Design review of a nanobody against a bacteriocin immunity protein

The site on this bacteriocin immunity protein from Lactobacillales is a helical surface where nonpolar side chains lie among glutamines and charged residues. A binder has to cover the greasy parts while leaving the polar groups either water or a hydrogen-bond partner.

Target sequence: MMESQKAEEMMDQISQAYGDKEIQELPEVQKFLLVNAQLLEKTEACGLVATKICKEIALYAFSHQRSFPKALGELHSQLKHEAMKYDATAMAAILLPVWF

Starting nanobody: QVQLQESGGGLVQAGGSLRLSCAASGSIVSDNTNTWYRQAPGKQREWVATMISPRVKFYASSVEGRFTLSRDNAKNTVYLQMNSLKPEDTAVYYCNLLDEDGKYWGQGTQVTVSS

Backbone model:
């Protein structure tokens, strides 16, 4: 798959999560999604962006276990493979408990 | 102080088009995140579209393919082009600007789509 096609698919995944009604009520989640969408547009660095998003999601899940948005878990699942390919230290991206 | 003024609303028949404008003063639209929300009577406010940059625009699934965000930096104005309008698009439309200091809202413009 060409890198630009992968970046377009990743942007669609970010956009879908951003539009979730629950996420629309969470300014801190909105903010990290928007920042990373802009980084993806500027650089097309899919591995880097996937890693950054998965780390932010893991941190959010750690502090919000009772109120974790389903759409954020879906985004993490969509991006974790790309994050793992990019960075050997992407263990933080897979630390999101399987039971979430 | 940041002020936002919406305009371009009105009455249009289903299938028609309108272009909403959001003119900003006190802050620069091109440096910031610009969002449109809408609220129909008796309903919660609904997110419509967000623009971070000319190339990064997100749309609610209910409007994707029909609505388009753009901006004119010289006029410091954001636009929402609304095509193929449906009665369910009837609402007061609000523009929103997020800068480093906070979120700012306009007063809204009414859009009414008749059958």

All structures are model-generated, and every binding effect is predicted from those interfaces rather than measured. Numbering runs sequentially along each chain, not by an antibody scheme. Each round changes the current lead, initially the starting nanobody, and only improvements carry forward.

1. CDR2 takes valine in place of Thr50, leucine in place of Val56 and tyrosine in place of Phe58. Thr50 hydrogen-bonds to target Tyr18, Val56 touches target Met11 and Glu41, and Phe58 covers a largely nonpolar patch. Swapped into the current lead, the changes severely impair predicted binding. No reliable complex emerges, and the three effects cannot be separated.

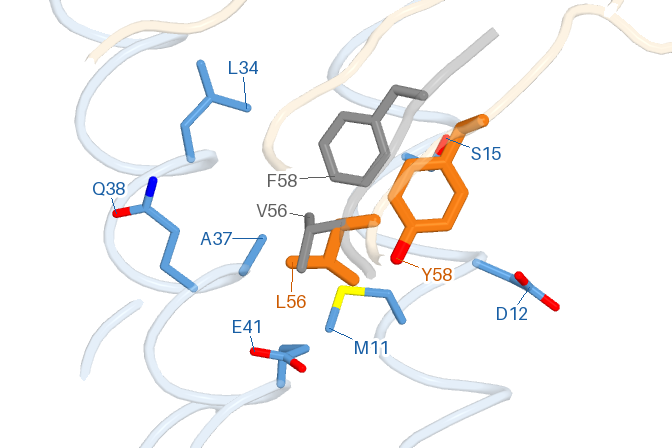
Tyrosine replacing Phe58 and leucine replacing Val56 near target Met11, Ser15 and Glu41, with old side chains gray, new ones orange and target residues blue. Throughout, dashed lines are the polar contacts of just the one model drawn; the text goes by what most predictions agree on, which may be fewer bonds.

2. The only change is tyrosine in place of Phe58, whose ring lies against target Met11, Ile14, Ser15, Tyr18, Leu34 and Ala37. In this model, the nanobody appears far worse at binding. Its placement becomes uncertain, perhaps because the added hydroxyl would be buried without a partner. This change could by itself account for round 1.

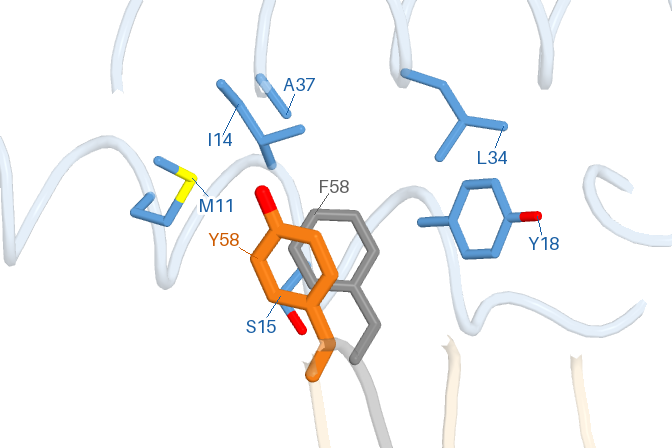
Tyrosine replacing Phe58 among target Met11, Ile14, Tyr18 and Leu34.

3. Histidine goes in place of Ser53, a CDR2 residue that grazes target Glu41. Predicted affinity is compromised. Histidine also only grazes Glu41, and binder Tyr37 gains a hydrogen bond to target Gln24, so the contacts do not explain the loss.

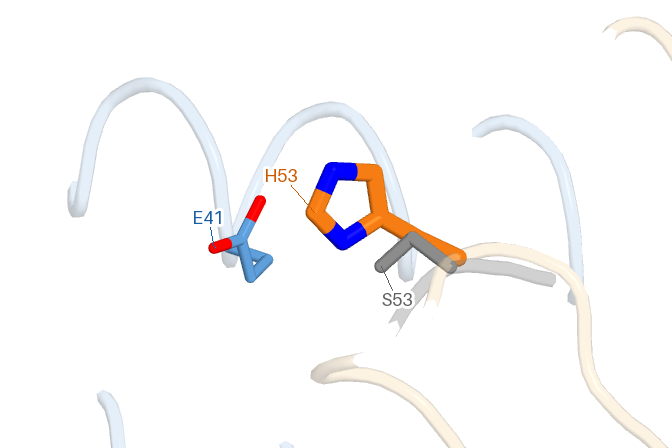
Histidine replacing Ser53 beside target Glu41.

4. This round puts tryptophan in place of Thr50, valine in place of Ile52 and asparagine in place of Phe58. The old residues meet target Tyr18, the Leu34 and Gln38 pair, and the nonpolar patch, respectively. Computed binding is greatly weakened relative to the current lead. No dependable binding arrangement is found, with crowding at 50 and loss of the ring at 58 both plausible causes.

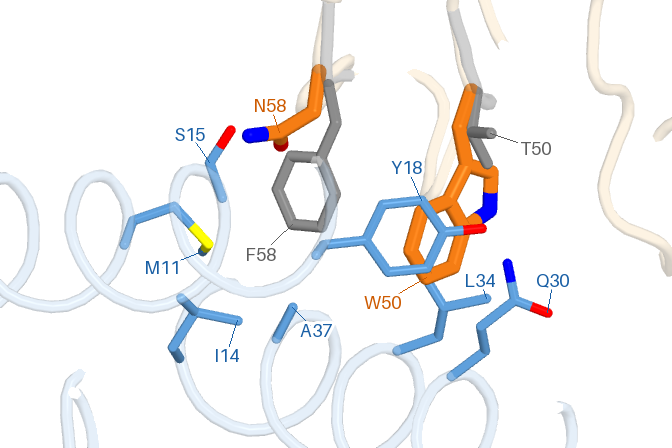
Asparagine replacing Phe58 and tryptophan replacing Thr50, overlaid on the earlier pose near target Tyr18 and Leu34.

5. CDR3 receives glutamate in place of Gly102, which has no lasting target contact. The change does not appreciably alter predicted binding. Glutamate also stays clear of the target. Binder Asp101 gains a salt bridge to target Lys31, possibly too exposed to water to matter.

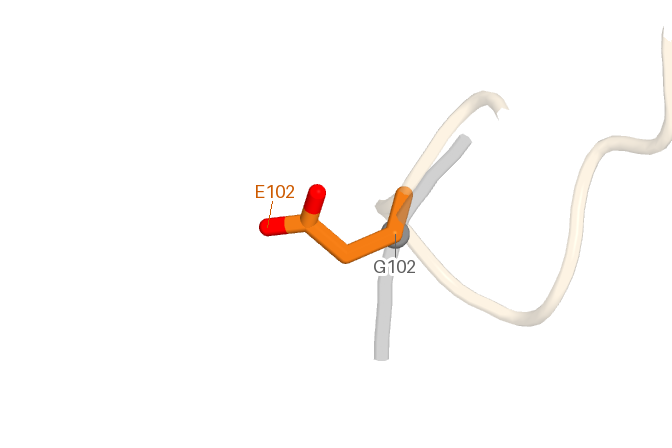
Glutamate replacing Gly102, with no target residue close enough to draw.

6. Valine goes in place of Ile52, which rests against target Leu34 and Gln38. In this model, the nanobody appears better at binding, and Val52 is kept. It retains both contacts and adds a backbone hydrogen bond to Gln38, while framework Tyr37 bonds to target Gln24. The shorter side chain may let CDR2 settle closer.

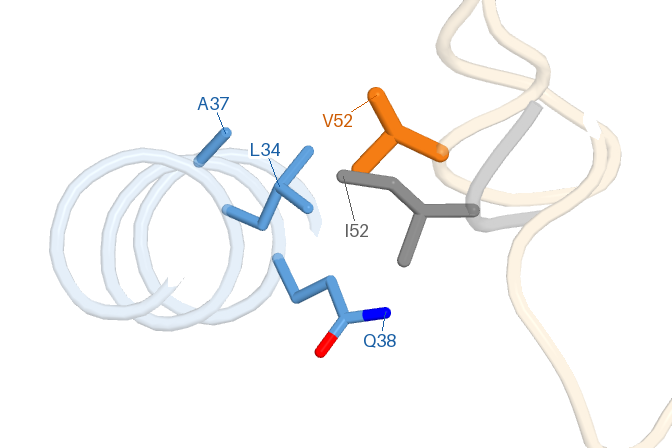
Valine replacing Ile52 beside target Leu34, Ala37 and Gln38.

7. The changes are isoleucine in place of Thr35 in CDR1, asparagine in place of Thr50 and alanine in place of Val52. Thr35 brushes target Tyr18, Thr50 leans on it, and Val52 meets target Leu34 and Gln38. Expected affinity falls. Positions 50 and 52 keep their contacts and Ile35 touches only lightly, while binder Val56 trades target Met11 for Ala37 and Gln38. That shift may loosen the fit, though no single change can be blamed.

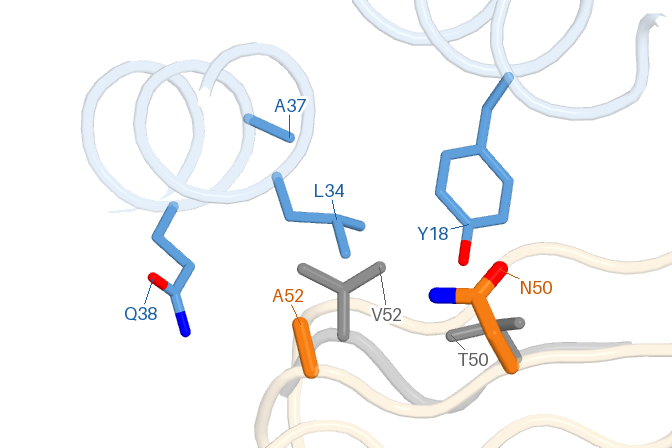
Alanine replacing Val52 and asparagine replacing Thr50 near target Tyr18, Leu34 and Gln38.

8. CDR1 takes isoleucine in place of Thr33 and valine in place of Asn34, alongside tryptophan in place of Phe58. Thr33 skims target Leu34, Asn34 makes no stable contact, and Phe58 occupies the nonpolar patch. Computed binding improves on the current lead, and all three carry forward. Ile33 presses against target Leu34 and Gln38 as binder Val52 loses that packing, Val34 stays off the interface, and Trp58 spans target Ile14, Ser15, Tyr18, Leu34 and Ala37. Greater nonpolar burial probably helps, but the credit belongs to the set.

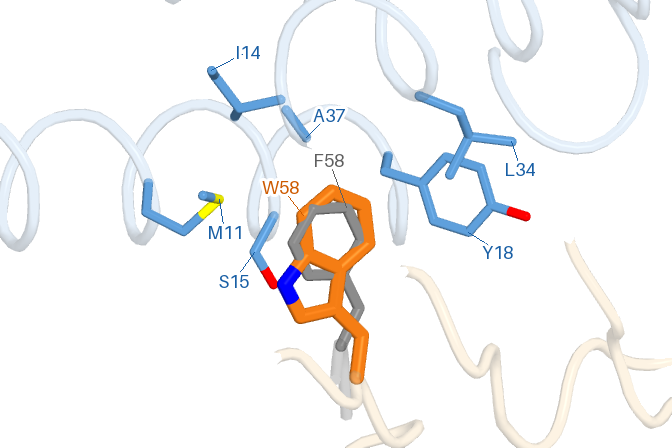
Tryptophan replacing Phe58 among target Ile14, Ser15, Tyr18 and Leu34.

9. Tyrosine goes in place of Asp101, a CDR3 residue with no persistent target contact in the current lead. The swap impairs predicted binding. Tyrosine finds no partner either, so the contacts leave this result unexplained.

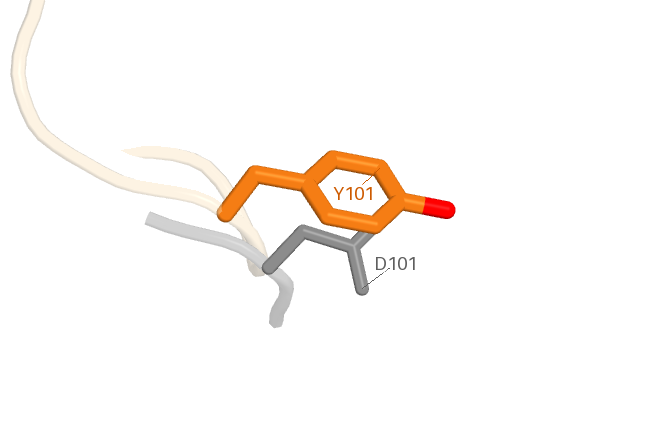
Tyrosine replacing Asp101, with no target residue in range.

10. CDR2 takes alanine in place of Val56, which sits against target Met11 and Glu41. In this model, the nanobody appears far worse at binding. It no longer docks convincingly, suggesting that valine's branched side chain supplies packing at the patch's edge that a methyl group cannot.

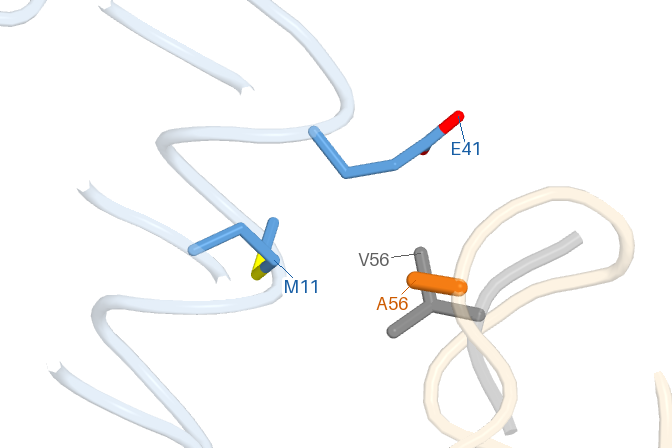
Alanine replacing Val56 beside target Met11 and Glu41.

11. This round puts leucine in place of Thr50, asparagine in place of Arg55 and serine in place of Trp58. Thr50 hydrogen-bonds to target Tyr18, Arg55 forms a salt bridge with target Glu41, and Trp58 fills the patch. Predicted affinity is badly compromised. There is no trustworthy complex to inspect. Losing the large ring is a likely cause, though the other changes may contribute.

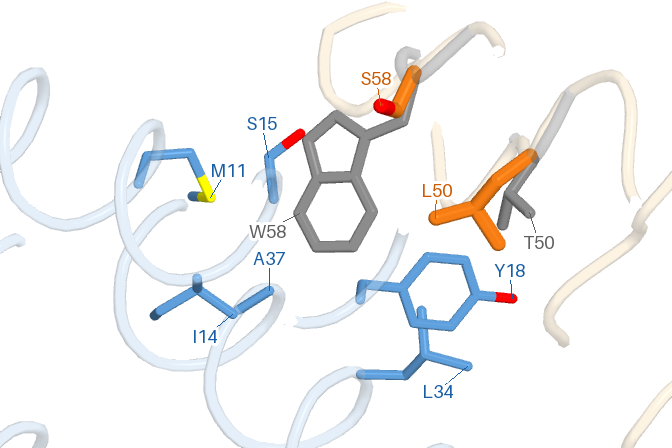
Serine replacing Trp58 and leucine replacing Thr50, overlaid on the earlier pose near target Ile14, Tyr18 and Leu34.

12. Tyrosine goes in place of Ile33, which contacts target Leu34 and Gln38. Computed binding strengthens relative to the current lead, and Tyr33 is kept. It holds both contacts and hydrogen-bonds to Gln38. Binder Val52 regains target Leu34 as Trp58 releases it, and binder Ser53 bonds to target Glu41. A ring with a polar tip seems well suited to a leucine lying beside a glutamine.

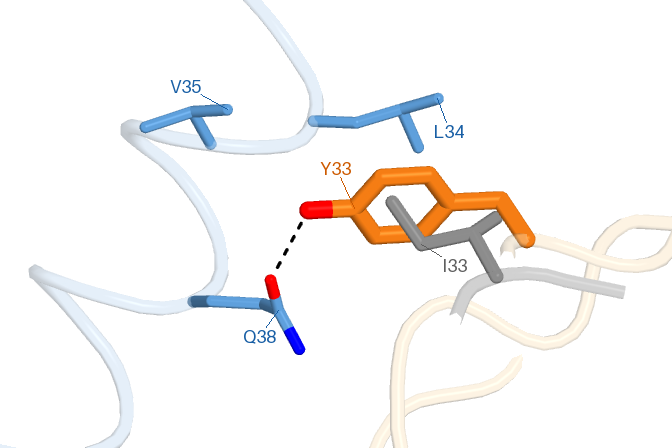
Tyrosine replacing Ile33 beside target Leu34, Val35 and Gln38.

13. CDR3 receives threonine in place of Lys103, which hydrogen-bonds to target Gln30. The change leaves predicted binding about the same. Threonine makes no regular contact, implying that the flexible lysine's bond is worth little.

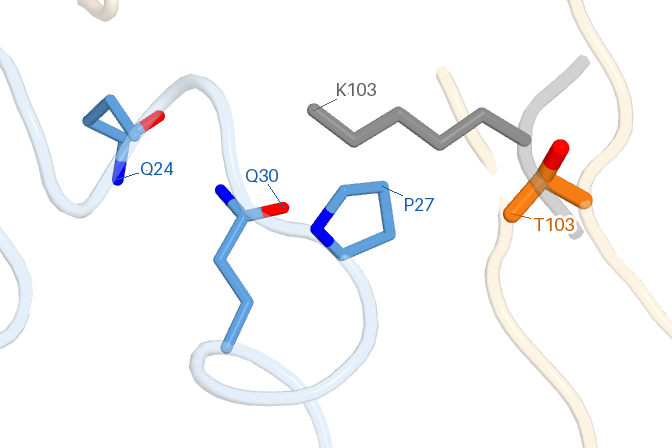
Threonine replacing Lys103 near target Gln24, Pro27 and Gln30.

14. The changes are histidine in place of Val52, threonine in place of Trp58 and tyrosine in place of Lys103. Val52 engages target Leu34 and Gln38, Trp58 the patch, and Lys103 target Gln30. In this model, the nanobody appears much worse at binding. Its position is unresolved, plausibly because threonine leaves the patch uncovered or histidine crowds the helix.

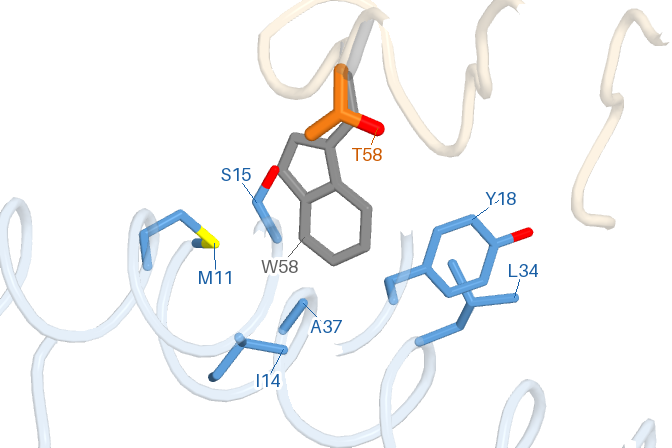
Threonine replacing Trp58, overlaid on the earlier pose near target Met11, Ile14 and Tyr18.

15. Glutamate goes in place of Asp99 in CDR3, which has a backbone hydrogen bond with target Lys31. Expected affinity is reduced. Glu99 loses touch with the target, although binder Trp58 regains target Leu34. Since the charge is unchanged, the extra length may disturb the loop's shape.

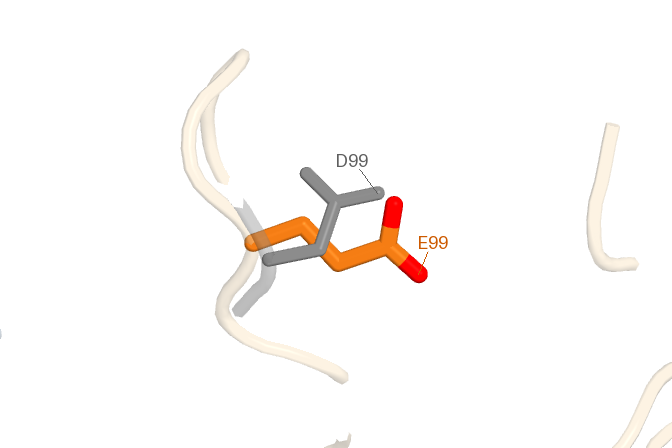
Glutamate replacing Asp99, with no target residue near enough to show.

16. CDR2 takes arginine in place of Ser53, now hydrogen-bonded to target Glu41. Computed binding weakens relative to the current lead. Despite its positive charge, arginine lies against target Gln38 instead of pairing with Glu41. Together with round 3, this suggests that the position prefers a small residue.

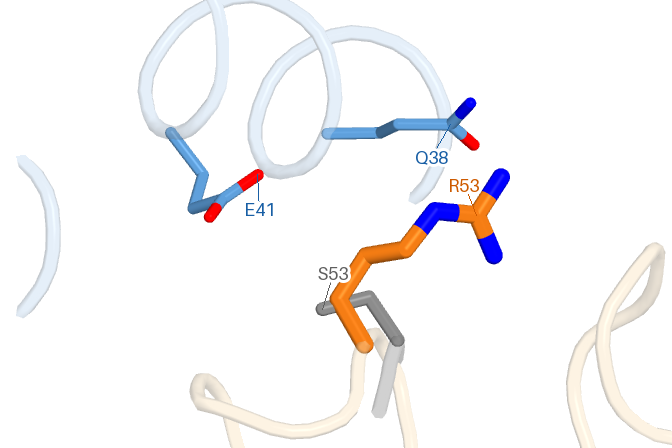
Arginine replacing Ser53 near target Gln38 and Glu41.

17. This round puts isoleucine in place of Tyr33, leucine in place of Thr35 and valine in place of Thr50. Tyr33 hydrogen-bonds to target Gln38 and Thr50 to target Tyr18, which Thr35 brushes. The swap leaves predicted binding essentially unaltered and is not kept. Both bonds disappear, as do those of binder Tyr37. However, Val50 meets target Leu34, and binder Asp31 gains a backbone bond to target Gln38 and a salt bridge to target Lys42. Gains and losses may cancel.

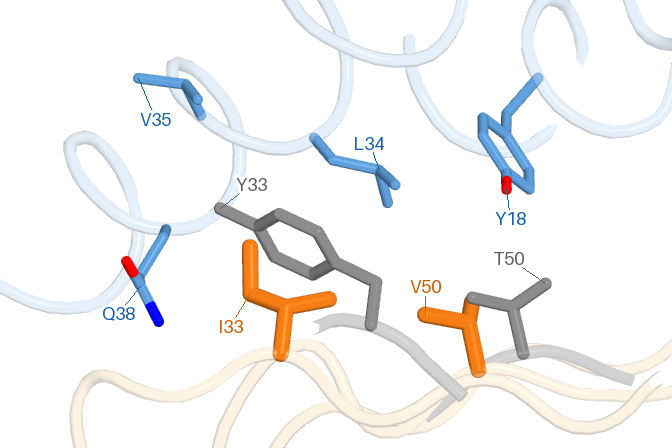
Isoleucine replacing Tyr33 and valine replacing Thr50 near target Tyr18, Leu34 and Gln38.

18. Aspartate goes in place of Glu100, a CDR3 residue in glancing contact with target Lys31. In this model, the nanobody appears no better or worse at binding. Asp100 forms a salt bridge with Lys31, but as in round 5, competition from water may offset its value.

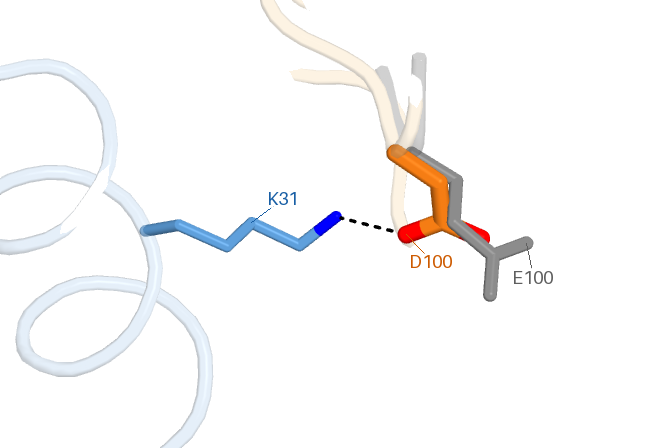
Aspartate replacing Glu100 beside target Lys31.

The best design comes from round 12 and differs from the start by Tyr33, Val34, Val52 and Trp58. It has a confidently modelled interface and is predicted to bind far better than the starting nanobody.

Final sequence: QVQLQESGGGLVQAGGSLRLSCAASGSIVSDNYVTWYRQAPGKQREWVATMVSPRVKWYASSVEGRFTLSRDNAKNTVYLQMNSLKPEDTAVYYCNLLDEDGKYWGQGTQVTVSS

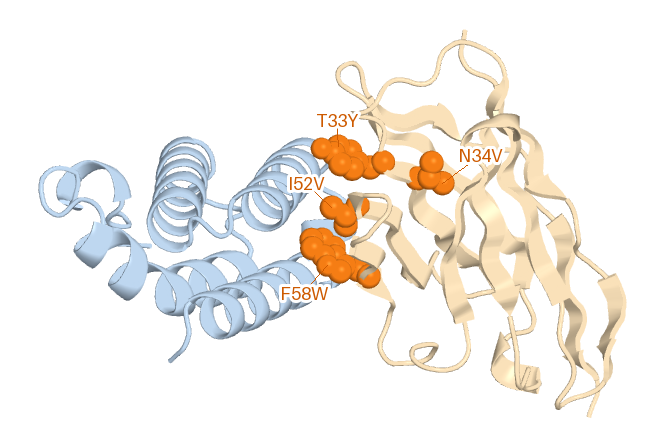
The final complex, with the target pale blue, the binder pale orange and side chains that differ from the start as orange spheres.

The predictions favor an interface centered on CDR2. Binder position 58 wants tryptophan or phenylalanine over target Met11, Ile14, Tyr18 and Ala37, supported by valine at 56. Around target Leu34 and Gln38, they favor compact valine at 52 and tyrosine at 33, which combines packing with a hydrogen bond. Small, polar Ser53 suits target Glu41, and Asp99 maintains the backbone link to target Lys31. Framework Trp47 and Tyr37, never varied, cover target Tyr18, Gly19, Gln24 and Gln30. Binder Thr50 also meets Tyr18, although valine is tolerated there in one combination.

The predictions disfavor tyrosine at 58, alanine at 56, bulky residues at 53, glutamate at 99 and tyrosine at 101. Small polar residues at 58 also fare badly, though they appear only alongside other changes. Extra salt bridges to target Lys31 bring no clear computed gain, so close packing with well-placed hydrogen bonds looks more useful here than added charge pairs.